Reading a nanobody interface with a HigA antidote protein

An aspartate on a helix of the target, a HigA-family addiction module antidote protein from Pseudomonadota, gathers hydrogen bonds from the backbone of a nanobody's CDR2 loop. Around it lie hydrophobic side chains from the target's helices and loops.

Target sequence: MMNGNPLLAGLPPVHPGAILREDILPGVDLPKTEVARRLGVSRQTLYDLLDQKQPVTPQMALRLGRLFGNSAEFWANLQRDFDLRTLEVSMAAELAAIEPVAA

Starting nanobody: QVQLQESGGGLVQAGGSLRLSCAASGYTGKILARGWYRQAPGKEREFVAAILFARFTFYADSVKGRFTISRDNAKNTVYLQMNSLKPEDTAVYYCAALINRDGKDRSYWGQGTQVTVSS

Co-folded model of the target and the binder:
């Protein structure tokens, strides 16, 4: 039985900044400087997110959800899924060395 | 209540094309994502394609270059154009949607439509 969010769980990992840059912002008739102002963050903070140099923090997830009318949960889940899927690859050998506790 | 109505499945020869449709109705809230999964007999349901919000798309490696997901905002419908079909594409194809209602993201599924690709 599939629990939770199957569309997000089945997707290749994607940084939320890519979705913001490539999907959401092109559909919004506002310059990036105005978006940063309305989010209440610096221009540099917004640009770092769009360039995938910084994660969506819980605080940013709340701001994005408010501004764009989607949930903070959506943004936080995207970031969580990206982080876990990326780390599963980069930490594969380390994780394989951990012996599971017997059920 | 939320309904996802799939259409466009059927029998097609290898190398042929089909276009699946999925119309969404009866929902409240914001649609965050829509997509397609498929399940062949004896296999687990697998991801095929998705479109987030307006235009950000994802594809399973096995269908890249052959399948295209798109949407029609006016009809609240998503499409899956399937070209160069192969027998291994034979499956029940399910439309899925992620909808935010009352601050919670909820998953919804269609009933499925059969696609059969004969060699």
């Amino acid at each position: 039985m599939m629990n939770g969010n199957p569309l997000l769980a089945g997707l290749p990992p994607v940084h939320p900044g890519a979705i913001l840059r490539e999907d959401i912002l092109p559909g919004v008739d506002l310059p990036k400087t105005e978006v940063a102002r309305r989010l209440g963050v610096s221009r540099q903070t917004l640009y770092d997110l769009l360039d995938q140099k910084q994660p969506v923090t819980p605080q940013m997830a709340l701001r994005l959800g408010r501004l764009f009318g989607n949930s903070a949960e959506f943004w936080a889940n995207l970031q969580r899924d990206f982080d876990l899927r990326t780390l599963e690859v980069s930490m594969a050998a380390e994780l394989a060395a951990i012996e599971p506790v017997a059920a | 209540q939320v309904q996802l109505q799939e259409s466009g499945g059927g029998l097609v020869q290898a190398g042929g094309s089909l276009r699946l449709s999925c119309a969404a109705s009866g929902y409240t809230g914001k649609i965050l994502a829509r997509g397609w999964y498929r399940q062949a007999p004896g296999k687990e349901r697998e991801f095929v394609a998705a479109i987030l919000f307006a235009r950000f798309t994802f594809y399973a490696d096995s269908v890249k270059g052959r399948f295209t997901i798109s949407r029609d905002n006016a009809k609240n419908t998503v499409y899956l154009q399937m070209n160069s079909l192969k027998p291994e594409d034979t499956a029940v194809y399910y439309c899925a949607a992620l909808i935010n209602r009352d601050g919670k993201d909820r998953s919804y599924w269609g009933q499925g439509t059969q696609v059969t690709v004969s060699s």

All structures and binding outcomes here are computed, and none has been measured. Numbering is sequential along each chain, with no antibody scheme. Every swap is in the nanobody, and each variant is built on and compared with the best design so far.

What does L52→F, in CDR2, do to target engagement?

Result: Stronger engagement is predicted. Leucine meets only target I19, while phenylalanine also reaches L8, L11 and F74. The larger ring probably fills this hydrophobic patch more completely. The swap is kept.

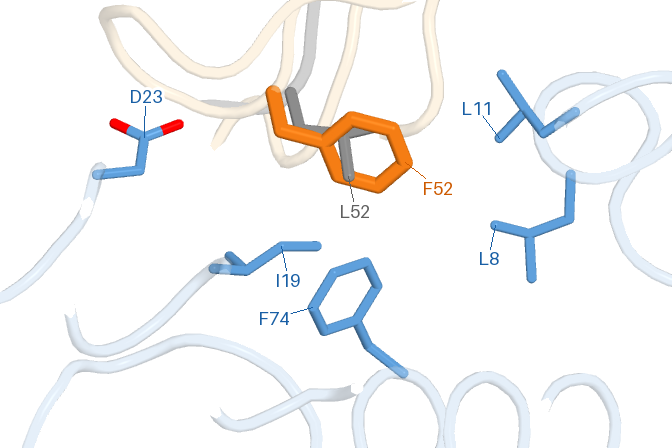
L52→F among target L8, L11, I19, D23 and F74, with the old side chain gray, the new one orange and target residues blue. In every panel, a dashed line is a polar contact in that particular model; the description keeps to bonds found in a majority of the models.

Are L32→V in CDR1 and F58→Y in CDR2 together likely to hurt the interaction?

Result: Yes, they are predicted to hurt it badly. Beforehand, L32 rests against target N70 and F74, and F58 against target L11, P12 and V14. The variant cannot be placed reliably. Valine may fall short, or tyrosine's hydroxyl may suit the oily surface poorly, but neither swap can be singled out. Both are dropped.

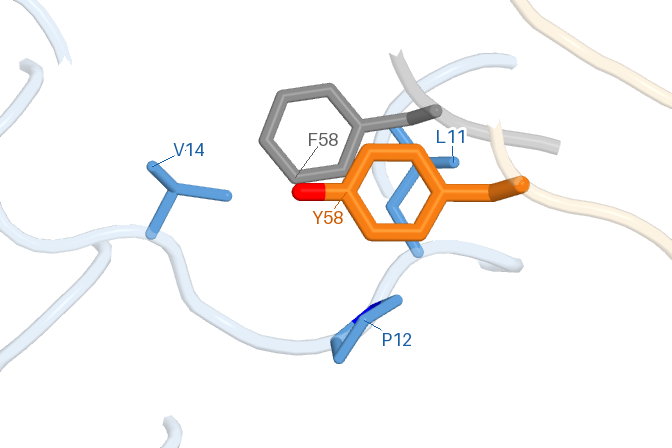
F58→Y beside target L11, P12 and V14.

With R55→S in CDR2, would you call the nanobody a stronger or weaker binder?

Result: Weaker, by prediction. Serine keeps the backbone hydrogen bond to target D23, but loses arginine's packing against target E22 and D23 and its additional bond to the D23 backbone. It seems too short to replace them, and R55 stays.

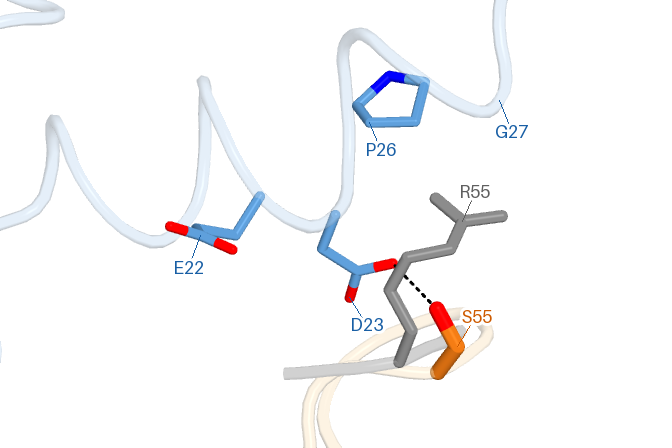
R55→S near target E22, D23, P26 and G27.

What consequence do you expect from L98→F in CDR3?

Result: Much weaker predicted engagement. Leucine sits among target N5, L7 and F74. A rigid ring may fit there poorly despite being hydrophobic, though no dependable structure shows this. L98 is retained.

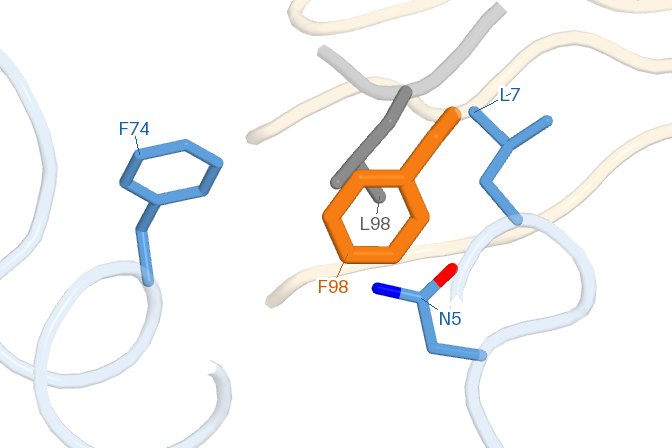
L98→F with target N5, L7 and F74.

Is D105→P, also in CDR3, likely to harm the interaction?

Result: Yes, severely, in the prediction. D105 hydrogen-bonds to target S71 and the backbone of F74, and its own backbone bonds to target E73. Proline has neither a carboxylate nor a backbone NH, so it could undo this network, although the variant's placement is uncertain. The swap is discarded.

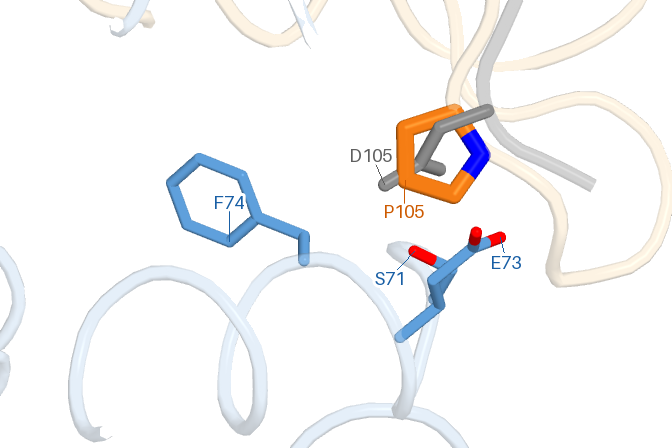
D105→P, laid onto the earlier design's pose, with target S71, E73 and F74.

If D105→E is made instead, is the binder stronger or weaker?

Result: Weaker, as computed. Glutamate keeps the charge but adds a carbon, which may put its carboxylate out of register with target S71 and F74. Its contacts cannot be assigned with confidence. Aspartate stays.

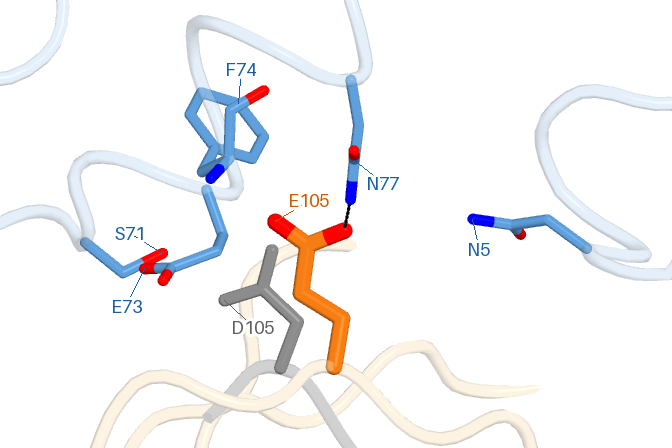
D105→E near target S71, E73, F74 and N77.

How does R55→W affect engagement?

Result: Weaker engagement is expected. Arginine lies along the acidic target residues E22 and D23, and tryptophan offers bulk without the same flexibility or positive charge. That may explain the loss, but no reliable pose is available to check. The swap is set aside.

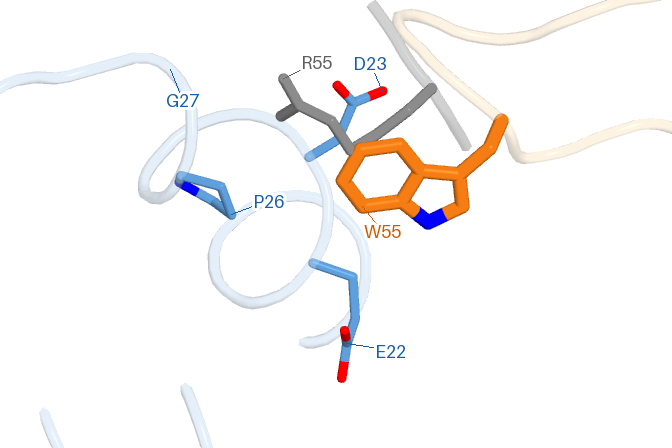
R55→W beside target E22, D23, P26 and G27.

Would the CDR2 pair F53→W and A54→K hurt the interaction?

Result: Yes, a large loss is predicted. F53 nestles among target I19, D23, I24, N70 and F74, while the backbone of A54 bonds to target D23. Enlarging both may crowd the loop, but the new arrangement is unresolved and their effects cannot be separated. Neither is kept.

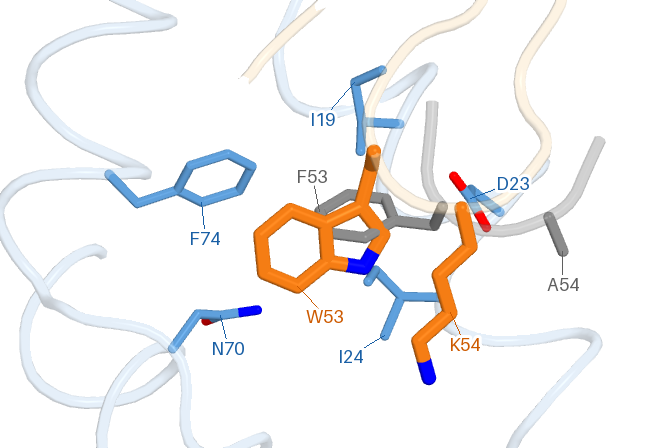
F53→W and A54→K with target I19, D23, I24, N70 and F74.

Does L98→H give a stronger or weaker binder?

Result: Much weaker in the prediction, with no trustworthy pose. Histidine brings a polar ring to the spot where leucine meets target N5, L7 and F74. Since phenylalanine also fares badly, leucine's branched shape may matter as well as its hydrophobicity. L98 remains.

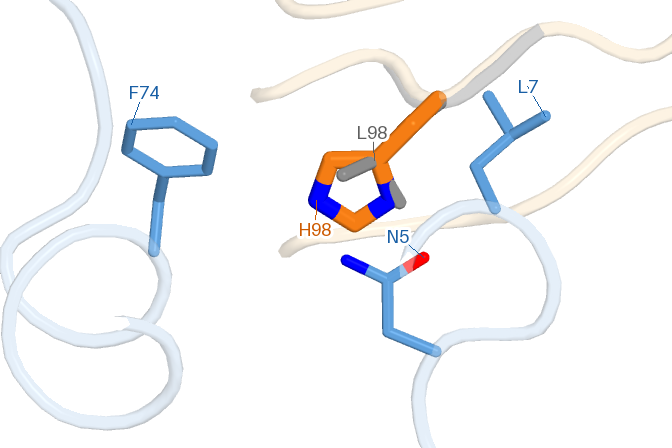
L98→H, laid onto the earlier design's pose, with target N5, L7 and F74.

What would you predict for engagement after F58→M?

Result: Much stronger computed engagement. Methionine touches the same target residues as phenylalanine, L11, P12 and V14, and nanobody F53 gains a contact with target W75. These contacts hardly explain so large a gain, though a flexible chain may follow the target loop more closely than a ring. M58 joins F52 in the best design so far.

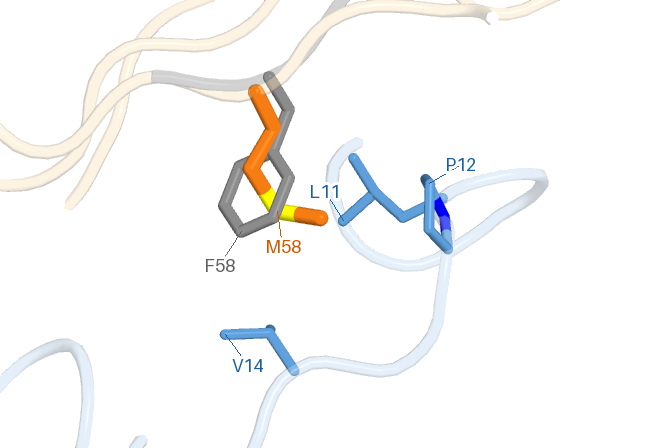
F58→M against target L11, P12 and V14.

Are R34→F in CDR1 and G103→K in CDR3 likely to hurt the interaction?

Result: No, they are predicted to help. Position 34 goes from grazing target L7 to grazing L8, and position 103 stays at the fringe of target E73. Elsewhere, F53 gains a backbone hydrogen bond to target D23 but loses W75, L98 reaches target L8, and framework Y37 shifts from target L7 toward A9. The benefit may be indirect and cannot be credited to either swap alone. Both are carried forward.

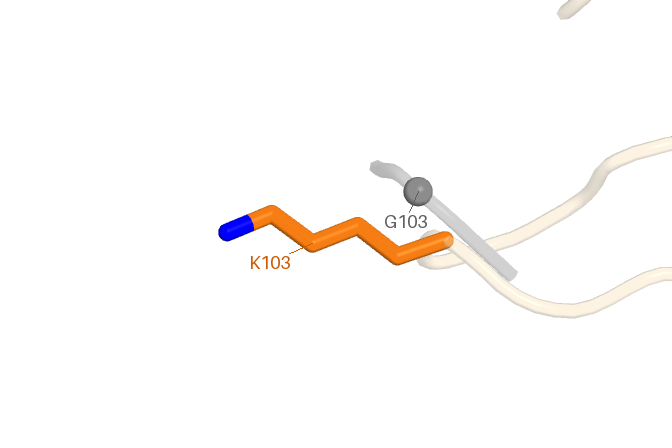
G103→K, with no target residue close enough to draw.

With G35→Y in CDR1 and D105→H, would you expect a stronger or weaker binder?

Result: A much weaker one is predicted. Glycine only brushes target L8, whereas tyrosine presses against target L7 and L11. Histidine keeps the contacts with target E73 and F74 but loses the hydrogen bond to S71, and nanobody K30 stops packing against target G69. The lost bond or crowding by tyrosine could be responsible. Both swaps are dropped.

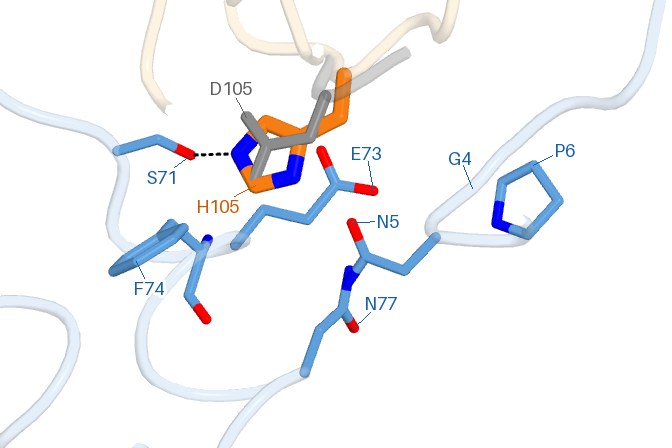
D105→H among target residues including S71, E73 and F74.

What follows for engagement from A50→V in CDR2?

Result: Essentially no change is predicted. Valine turns alanine's glancing contact with target L11 into closer packing, and nanobody L98 picks up target P6. Added contact evidently need not bring a benefit. A50 stays.

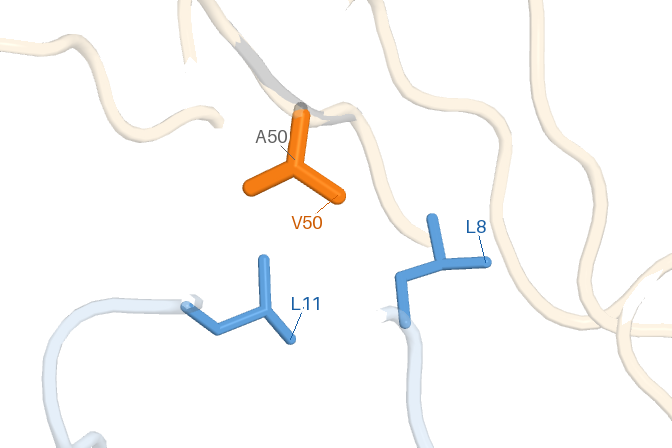
A50→V near target L8 and L11.

Could D105→S and S107→G, both in CDR3, harm the interaction?

Result: Yes, they are expected to weaken it. Serine at 105 keeps the backbone bond to target E73 and removes a nearby like charge, but gives up the bonds to target S71 and F74 and the packing against E73 and F74. Position 107 only skims the target before and after. The contacts suggest a cost at 105, though glycine could also loosen the loop. Neither swap is kept.

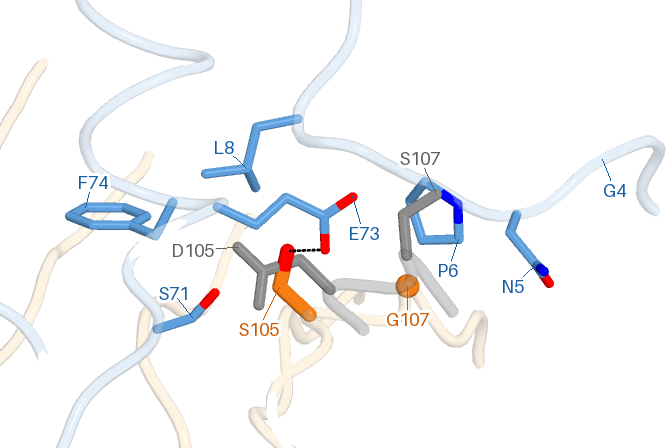
D105→S and S107→G with target residues including N5, P6, S71, E73 and F74.

If F52→Y and R55→K are made together, is the binder stronger or weaker?

Result: Much weaker, as modelled. Tyrosine still meets target I19 and F74 but loses L11. Lysine stays against target D23 and P26, yet lacks arginine's salt bridge to D23, its bond to the D23 backbone and its contact with E22. Nanobody F53 also loses its backbone bond to target D23. A hydroxyl in an oily patch and a missing guanidinium group may both contribute. The pair is discarded.

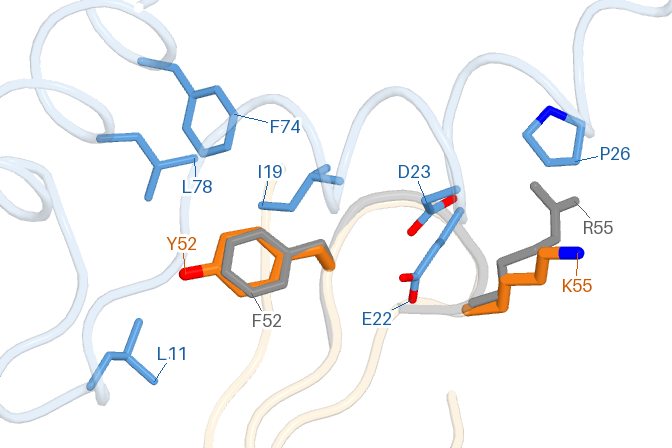
F52→Y and R55→K with target residues including L11, I19, E22, D23 and F74.

What does F53→R mean for engagement?

Result: Much weaker engagement is predicted. Arginine keeps contact with target I24 and hydrogen-bonds to target N70 and the F68 backbone, but the ring's packing against I19, D23, N70 and F74 disappears. Nanobody K30 also lets go of target G69. The new polar bonds apparently cannot repay the lost hydrophobic packing, so F53 stays.

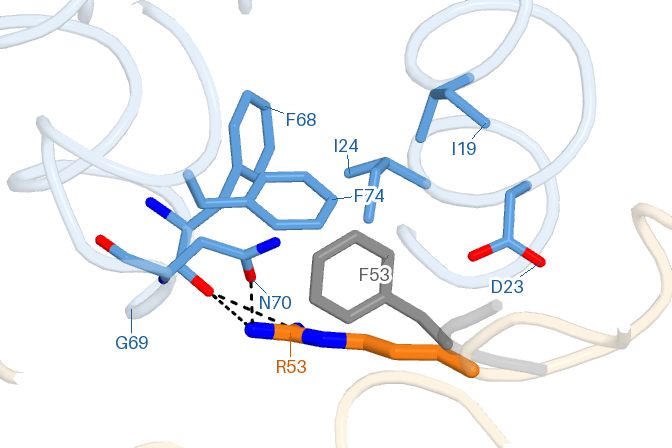
F53→R among target I19, D23, I24, F68, G69, N70 and F74.

The best design overall carries R34→F, L52→F, F58→M and G103→K. Its interface is modelled with confidence, and it is predicted to bind much better than the start.

Final nanobody: QVQLQESGGGLVQAGGSLRLSCAASGYTGKILAFGWYRQAPGKEREFVAAIFFARFTMYADSVKGRFTISRDNAKNTVYLQMNSLKPEDTAVYYCAALINRDKKDRSYWGQGTQVTVSS

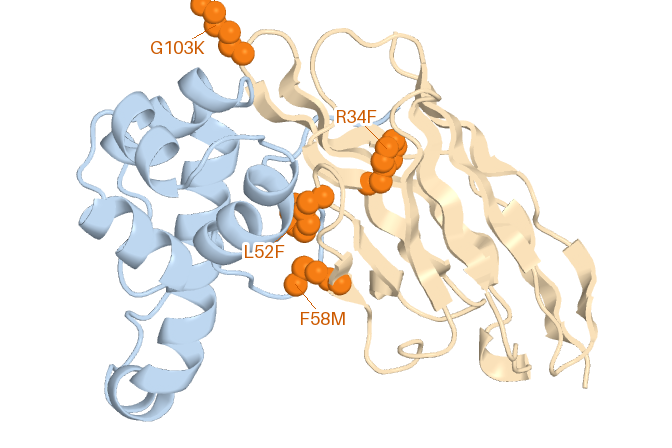
The final complex, with the target pale blue, the nanobody pale orange and the side chains that differ from the start as orange spheres.

For this target, the predictions favor a CDR2 that combines hydrophobic packing with a polar grip. Phenylalanines at 52 and 53 cover target I19 and F74, the untested F56 lies along the neighboring helix, and methionine at 58 suits target L11, P12 and V14 better than phenylalanine does. The backbone of nanobody positions 53 to 56 bonds to target D23, reinforced by arginine at 55. In CDR3, the predictions favor leucine at 98 against target L7, L8 and F74, and aspartate at 105 for its bonds to target S71 and F74, despite the nearby E73. Nanobody F34 and K103 are favored as a pair.

The predictions argue against rings at 98, arginine at 53, and serine or tryptophan at 55. They also counsel care with conservative swaps, since neither glutamate at 105 nor the pairing of tyrosine at 52 with lysine at 55 preserves the computed binding.